Engineer: The target is a flavin oxidoreductase from Bacillales, possibly one domain of the full protein, and the binder is an 81-residue minibinder.
Target sequence: MVDDKSFRDVLGRWVTGVAVITTVWKDQVHGMTDNAVMSVSLKPPLILISIDEKASMLAKVRAANNFAVSILSSEQKALSQHFAGQRQSKETVDFDGFMGWPVIKNALAYIACKVHDARQAGDHVLFLGEVEHLWARSGRPLIFYQGRYHALQDMEDKK
Starting binder: GNYYYKNDADRLLAMLEYEKKLKTDIAAKYFLKSALKFYKNFDKNSKEGKILYKLIMKVIKKYPDAGKEIYKKLMKVRKEQ

Backbone model:
């Protein structure tokens, strides 16, 4: 039997970026840190996000039937910790807009989605998002590896 | 840069089309934030600047509570040009 510690330890070798999932529920913006984001399809353009069944965000994404993904820059560790519930800020987060979706200000990229489908997968729900709008800028990503935040480092080119 | 839209004209058309889908004050608020950010890329007297100004004002008139903060910022941006 695979125990939770071994599962997390092995899967921690799979480096990811970090995102904040946002949606609107009862006229308020809600956000949740998520690194389980995957490209799925080009035609139609689909991505996948994974939401823990215990997370309050699950019901909100279902009710809103849409969400945005803000891919965080290396300068946004504190925002990641805030939306992961690991660090409490007393300041209200001021969200930016991307078309009609709320997004994280100064993020590296935005993906605006409508929910295409949702499926229970063990203790998580997988949401397929059909991408309606995309935006990105240049910059360095916030990295997650072995349960810790890291910065991207380029490999040195040979001459 | 913007990887979904080929150029500024395509992005402007997408915003004009999306405006027709606005149904709530909060979606209008975030749409207006998006539109103002795009507006800053243009001279206020350019074709694109004039179209975006009209679009922003149309949404502010339809959703005045959502638009009051954006209206102040819009006027400041126009003054600084």
């Amino acid at each position: 039997m695979v125990d939770d510690k071994s599962f997390r330890d092995v899967l921690g070798r799979w480096v990811t970026g970090v995102a904040v999932i946002t949606t609107v529920w009862k006229d308020q913006v809600h956000g949740m840190t998520d690194n389980a984001v995957m490209s799925v399809s080009l035609k139609p353009p689909l991505i996948l996000i994974s939401i823990d069944e215990k997370a309050s965000m699950l019901a909100k994404v279902r009710a809103a039937n849409n969400f945005a993904v803000s891919i965080l820059s290396s300068e946004q560790k504190a925002l990641s910790q805030h939306f992961a519930g690991q660090r409490q800020s007393k300041e209200t987060v001021d969200f930016d807009g991307f078309m009609g979706w709320p997004v994280i200000k100064n993020a590296l990229a935005y993906i605006a989605c409508k929910v295409h489908d949702a499926r229970q997968a063990g203790d998580h729900v997988l949401f397929l998002g059909e991408v309606e709008h995309l935006w990105a800028r240049s910059g360095r990503p916030l990295i997650f590896y072995q349960g810790r935040y890291h910065a991207l480092q380029d490999m040195e080119d040979k001459k | 840069g913007n990887y979904y839209y080929k150029n500024d004209a395509d992005r402007l058309l997408a915003m004009l089309e999306y405006e027709k889908k606005l149904k709530t004050d909060i979606a209008a608020k975030y749409f207006l934030k998006s539109a103002l950010k795009f507006y800053k890329n243009f001279d206020k007297n350019s074709k694109e600047g004039k179209i975006l100004y009209k679009l922003i004002m149309k949404v502010i008139k339809k959703y005045p509570d959502a638009g009051k903060e954006i209206y102040k910022k819009l006027m400041k941006v126009r003054k600084e040009q």
Nothing here has been tested in the lab: the structures and all the effects on binding are a model's predictions.

Engineer: The first trial is Y18L, in the binder's helix 1. Is the Y18L variant predicted to strengthen or weaken binding to the target?

Analyst: It is predicted to weaken it, by a large margin, so the starting design remains the working design. Y18 lies against the target's M99, G100 and W101, whereas L18 reaches only M99. Nearby, the binder's Y5 loses its contact with M99, and F31 loses both its packing and its backbone hydrogen bond there. A likely reason is that leucine is too small to cover the surface the tyrosine ring covers.

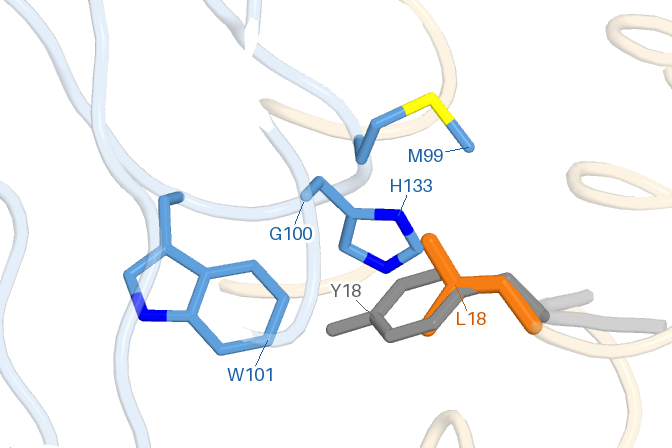
Close-up of Y18L, with the old side chain in gray, the new one in orange and target residues M99, G100, W101 and H133 in blue. Throughout, dashed lines are the polar contacts of just the one model drawn; a bond that most other predictions lack is treated as absent in the text.

Engineer: Next is I26L, in helix 2, again on the starting design. Is I26L likely to make the binder stickier toward the target?

Analyst: No, it is likely less sticky, and the working design stays as it is. I26 nestles against the target's V24, D27 and Q28. L26 keeps V24 and D27 but loses Q28. The two side chains are equally greasy and equal in size, so the difference is probably one of shape: isoleucine branches right beside the backbone, leucine one carbon further out.

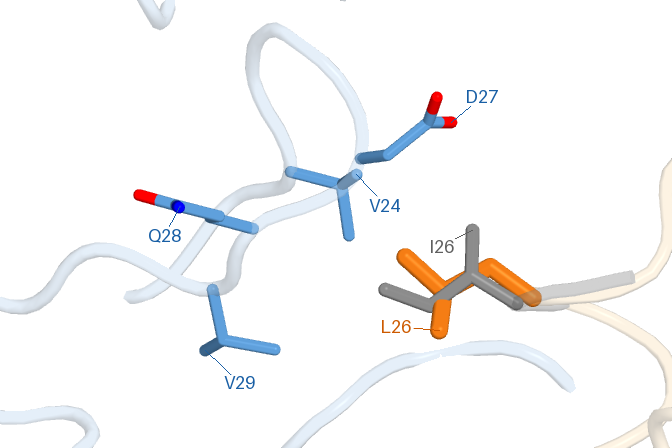
Close-up of I26L, with target residues V24, D27, Q28 and V29.

Engineer: Now Y3Q, in the loop at the start of the binder. Does this variant bind more tightly or more loosely than the working design?

Analyst: Neither; it is predicted to bind about as well, and Y3 is kept. Both the tyrosine and the glutamine only graze A136 on the target. With so little contact before or after, swapping an aromatic side chain for a polar one probably has little to act on.

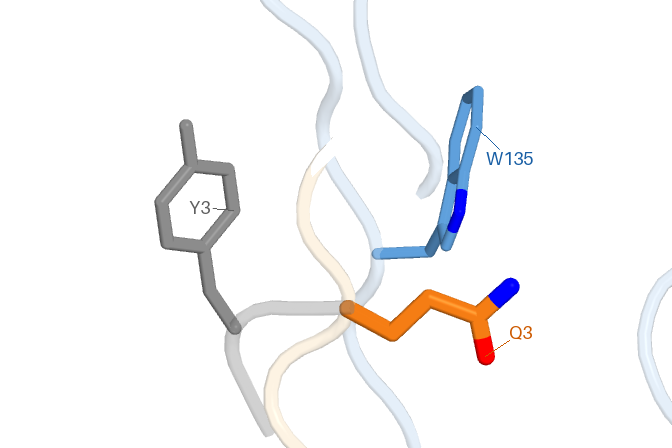
Close-up of Y3Q, with the old binder laid onto the new pose and target residue W135 drawn.

Engineer: Back to position 18 in helix 1, this time with Y18E. Up, down or flat: how does it affect binding?

Analyst: Up, according to the prediction, and Y18E is carried forward into the working design. E18 still touches M99 and W101, and it adds contact and a hydrogen bond with the target's H133. It also sits close to E132, a like charge that should be unfavorable, but the binder's K21 now forms a salt bridge with that same E132. F31 gives up its backbone hydrogen bond with M99. The new polar partners probably outweigh that loss.

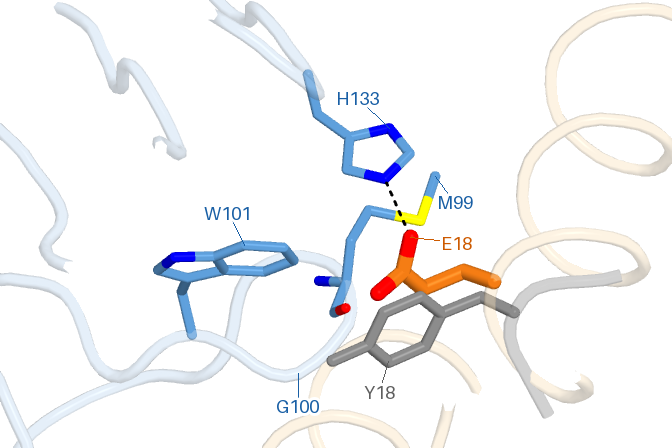
Close-up of Y18E, with target residues M99, G100, W101 and H133.

Engineer: The next trial carries two mutations: Y4W in the N-terminal loop and Y30W in helix 2. Briefly, Y4W with Y30W and binding?

Analyst: The pair impairs it badly, by prediction, so both tyrosines stay. In the working design Y4 rests on L134, W135 and A136 of the target, while Y30 spans V29, F95, D96, G97, G100, W101 and P102. For the variant, the model cannot settle on a reliable placement, so there are no new contacts to interpret. Tryptophan is bulkier than tyrosine and may not fit at one or both sites, but this trial can't say which.

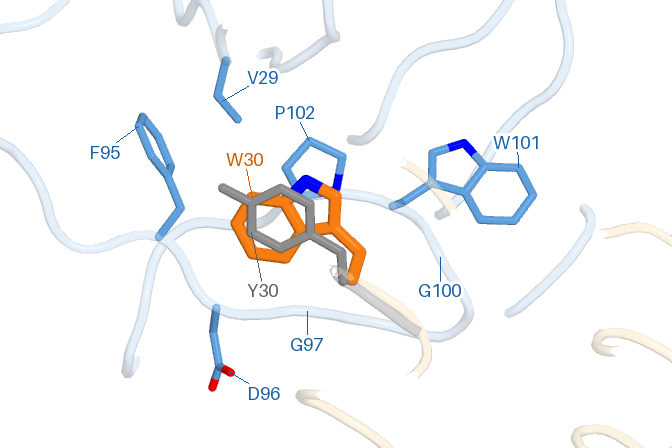
Close-up of Y30W, with the variant laid onto the earlier design's pose and target residues V29, F95, D96, G97, G100, W101 and P102.

Engineer: E18F puts an aromatic ring back at position 18. Does it reduce the binder's affinity for the target?

Analyst: Yes, affinity is predicted to decrease, and E18 stays. F18 lies on M99, G100 and W101, and F31 regains its backbone hydrogen bond with M99. The costs are E18's hydrogen bond to H133, K21's salt bridge with E132 and Y4's contact with A136. Phenylalanine has no polar group to offer H133, which is probably part of the loss.

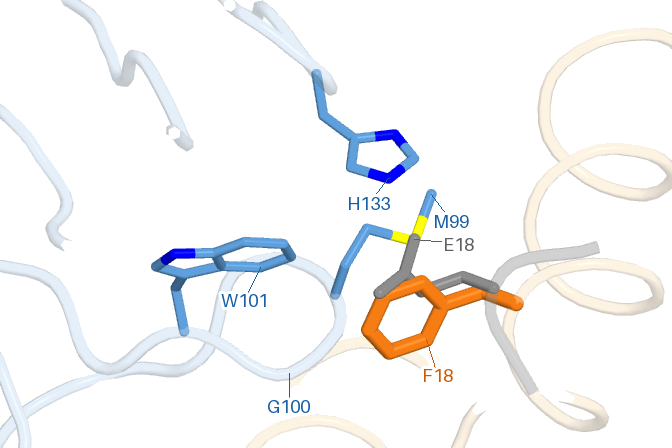
Close-up of E18F, with target residues M99, G100, W101 and H133.

Engineer: Another pair: Y4F in the loop and I26F in helix 2. Is this variant predicted to strengthen or weaken binding?

Analyst: To weaken it, and by a lot; the working design is unchanged. F4 keeps L134 but loses W135 and A136. F26 touches V24 and D27, just as I26 does in the working design, so the listed contacts at that position show no reason for the drop. The two mutations arrive together, and this trial alone cannot divide the blame.

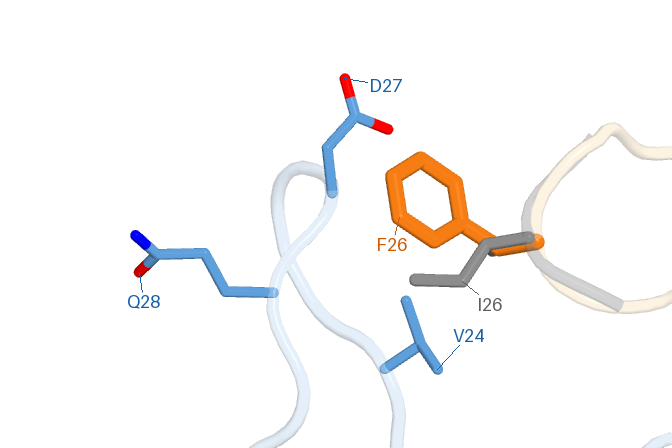
Close-up of I26F, with target residues V24, D27 and Q28.

Engineer: F31K is in the middle of the interface, on helix 2. Is it likely to make the binder stickier?

Analyst: No, it is likely far less sticky, and F31 is retained. F31 presses against the target's M99. With lysine there, the model finds no dependable pose, so the new contacts are unknown. A plausible reason is that a charged side chain is a poor replacement for a greasy ring facing methionine.

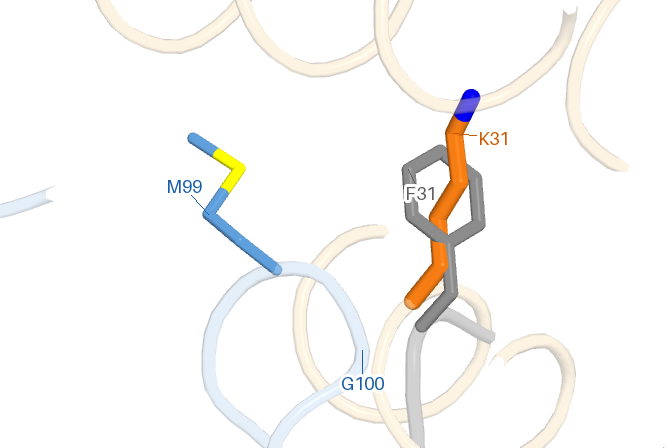
Close-up of F31K, with the variant laid onto the earlier design's pose and target residues M99 and G100.

Engineer: Y30I changes only position 30 in helix 2. Does it bind more tightly or more loosely than the working design?

Analyst: Much more loosely, by prediction, so Y30 remains. The tyrosine's broad set of contacts, from V29 through F95, D96 and G97 to G100, W101 and P102, has no trustworthy counterpart in the variant, because its placement is uncertain. Isoleucine's branch close to the backbone may suit this spot badly, but without a clear pose that is only a guess.

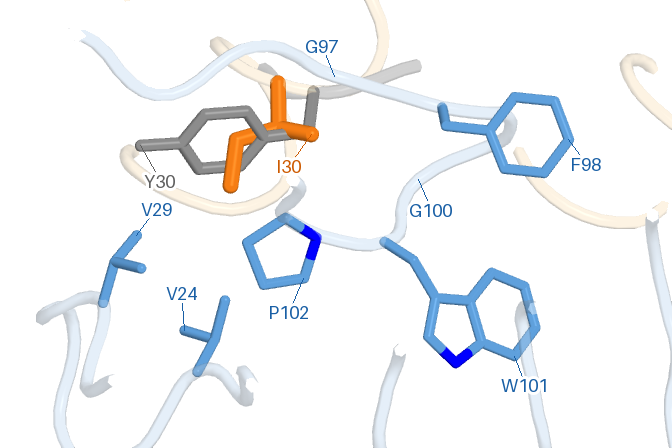
Close-up of Y30I, with target residues V24, V29, G97, F98, G100, W101 and P102.

Engineer: Two mutations again: G1Y at the very start of the chain and E18N in helix 1. Up, down or flat?

Analyst: Down, and steeply, in the model's view; neither mutation is kept. G1 merely brushes W135, A136 and R137, and Y1 brushes only W135. At position 18, the asparagine side chain hydrogen-bonds to the backbone of M99, but the contacts with M99, W101 and H133 and the hydrogen bond to H133 are gone. Asparagine is shorter than glutamate and uncharged, which may explain the lost reach, though the drop belongs to the pair.

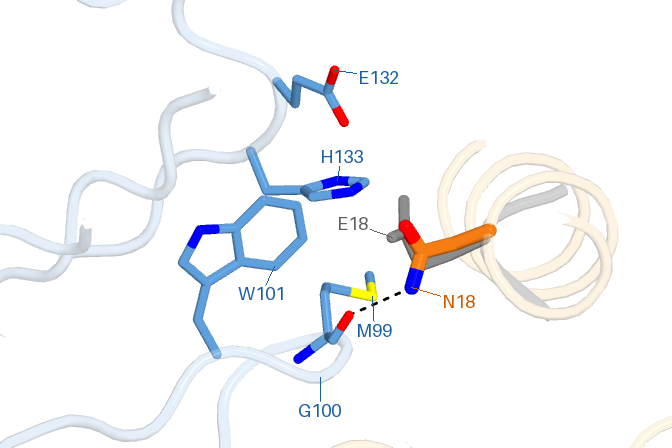
Close-up of E18N, with target residues M99, G100, W101, E132 and H133.

Engineer: Position 31 again, now with F31P. Briefly, F31P and binding?

Analyst: It impairs it severely, by prediction, and F31 stays. The phenylalanine's contact with M99 has no reliable replacement, since the variant's pose is not settled. Proline tends to break or kink a helix, and this residue lies within helix 2, so the helix itself is probably disturbed.

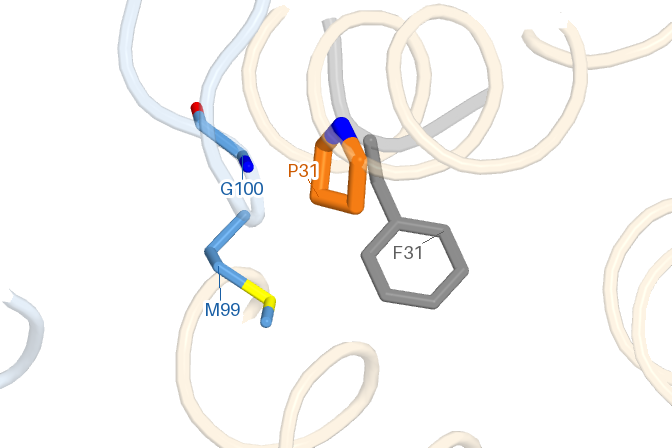
Close-up of F31P, with the variant laid onto the earlier design's pose and target residues M99 and G100.

Engineer: Y4F now comes alone, without a change at position 26. Does it reduce the binder's affinity?

Analyst: No, affinity is predicted to hold steady, and the working design keeps Y4. F4 touches L134, W135 and A136, exactly as Y4 does. The ring seems to matter here more than the hydroxyl group. This also recasts the earlier pair: since Y4F alone costs almost nothing, the large loss there probably comes from I26F, or from the two acting together.

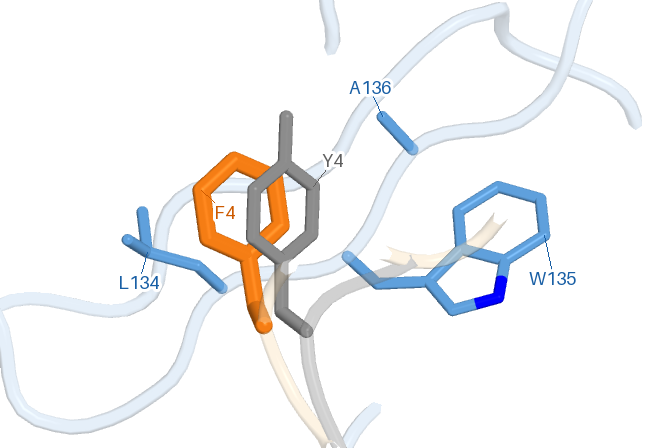
Close-up of Y4F, with target residues L134, W135 and A136.

Engineer: The next pair is M15V and K21R, both in helix 1. Is it predicted to strengthen or weaken binding?

Analyst: To weaken it, so M15 and K21 are kept. V15 still touches M99, and R21 still forms the salt bridge with E132, so neither direct contact disappears. Around them, F31 loses its contact with M99 while F38 gains one. Valine is smaller than methionine and may leave the packing around M99 looser, but the trial doesn't separate the two mutations.

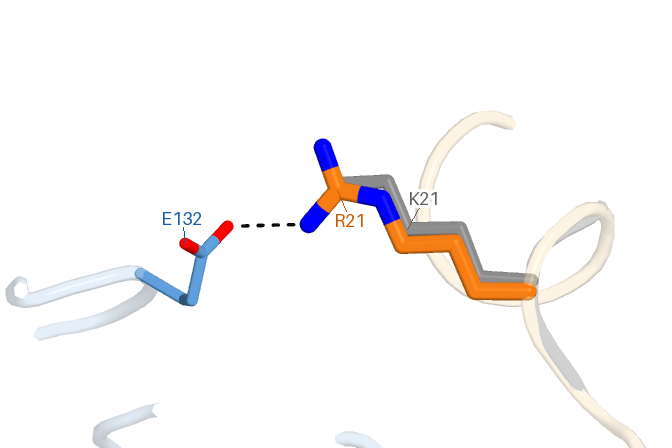
Close-up of K21R, with target residue E132.

Engineer: Y30L tries another aliphatic side chain at position 30. Is it likely to make the binder stickier?

Analyst: Yes, likely stickier, and Y30L joins Y18E in the working design. The contacts don't explain why. L30 touches only G97, G100 and P102, giving up V29, F95, D96 and W101. E18 loses its contact with M99, and K21 loses its salt bridge with E132. The one listed gain is a hydrogen bond from I26's backbone to D27. Leucine evidently suits the model here where isoleucine does not, so the shape of the side chain seems to count as well as its greasiness.

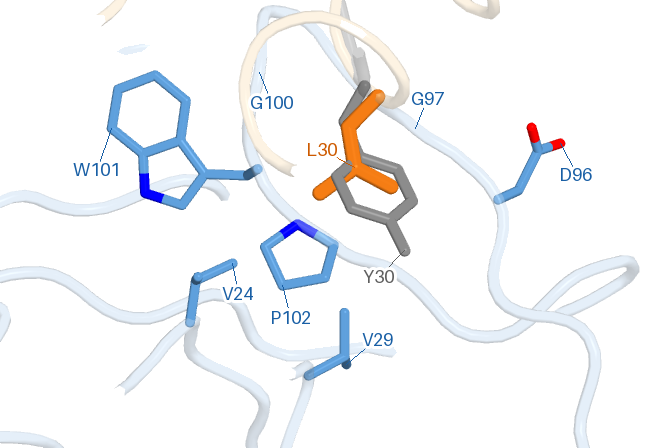
Close-up of Y30L, with target residues V24, V29, D96, G97, G100, W101 and P102.

Engineer: Now A27V and F38A together, both in helix 2, on the design that carries E18 and L30. Does this variant bind more tightly or more loosely?

Analyst: More tightly, by prediction, and both mutations are carried forward. A27 only skims G100, while V27 packs against both V24 and G100. F38 has no lasting contact with the target, and neither does A38. I26 loses its contact with V24 and its backbone hydrogen bond to D27. Valine's extra greasy surface probably helps, but the mutations come as a pair, so the gain can't be assigned to either.

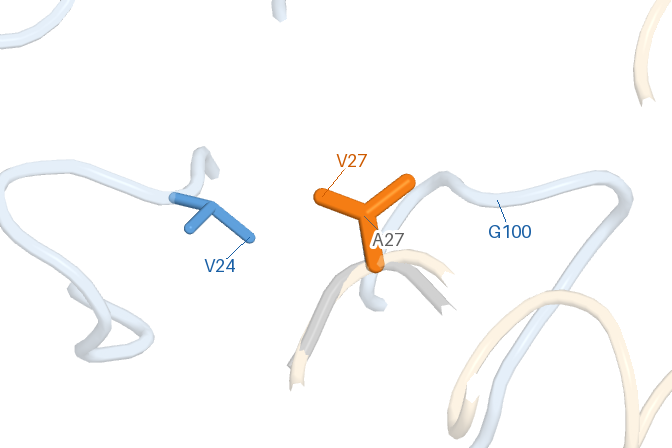
Close-up of A27V, with target residues V24 and G100.

Engineer: I26W puts a large aromatic side chain next to that new valine. Up, down or flat?

Analyst: Down, by a large predicted margin, so I26 stays. In the working design I26 sits against D27 and Q28. With tryptophan the model offers no pose worth reading. The side chain is much larger than isoleucine, and the likeliest reason is that it doesn't fit.

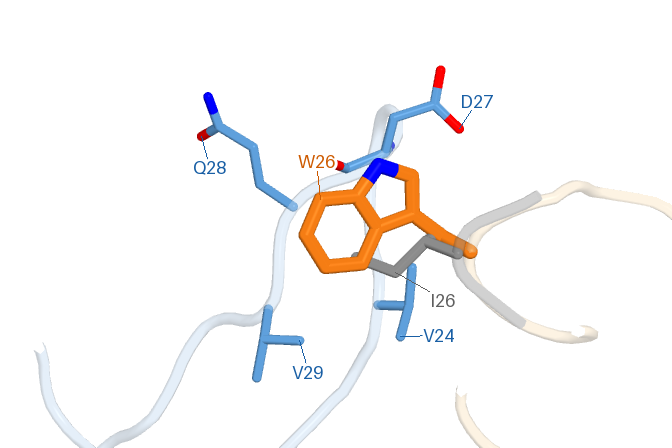
Close-up of I26W, with target residues V24, D27, Q28 and V29.

Engineer: Which design stands as the best overall, then?

Analyst: The one carrying Y18E, Y30L, A27V and F38A. It is predicted to bind far better than the starting design, and the model is confident of its interface.
Final binder: GNYYYKNDADRLLAMLEEEKKLKTDIVAKLFLKSALKAYKNFDKNSKEGKILYKLIMKVIKKYPDAGKEIYKKLMKVRKEQ

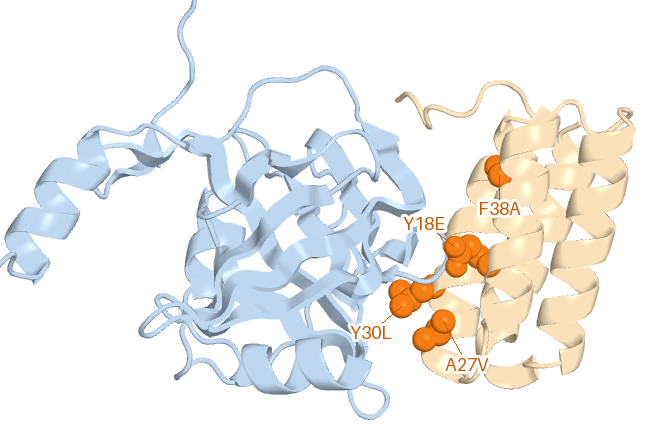
The whole final complex, with the target in pale blue, the binder in pale orange and the side chains that differ from the start as orange spheres.

Engineer: What does this target want from a binder?

Analyst: The predictions favor a greasy core on helix 2, flanked by a few well-placed polar groups. At position 31, they favor phenylalanine against M99; lysine and proline both fare far worse. At position 26, they favor isoleucine beside D27 and Q28. Leucine is worse, tryptophan far worse, and phenylalanine fails in a pair whose other mutation is harmless alone. Position 30 favors leucine over tyrosine, near G97, G100 and P102, but not isoleucine. Tryptophan there fails too, though only alongside Y4W.

On helix 1, position 18 favors glutamate, which hydrogen-bonds to H133 while touching M99 and W101. Phenylalanine is worse there, leucine falls well short even of the original tyrosine, and asparagine fails in company with G1Y. Keeping M15 and K21 is the cautious choice, since their only trial is a joint one.

In the N-terminal loop, position 4 wants an aromatic ring against L134, W135 and A136, and tyrosine or phenylalanine serves equally well. Position 3 tolerated glutamine when tested, but in the final design Y3 touches F98 and W135, so that freedom may no longer hold.

Valine at 27 and alanine at 38 are favored as a pair. Three untested residues also look worth keeping for their contacts: K33 and S34, whose side chains hydrogen-bond to the backbone of F95 and M99, and K37, which forms a salt bridge with D96. Above all, the predictions advise against oversized side chains at position 26 and against charge or proline at position 31.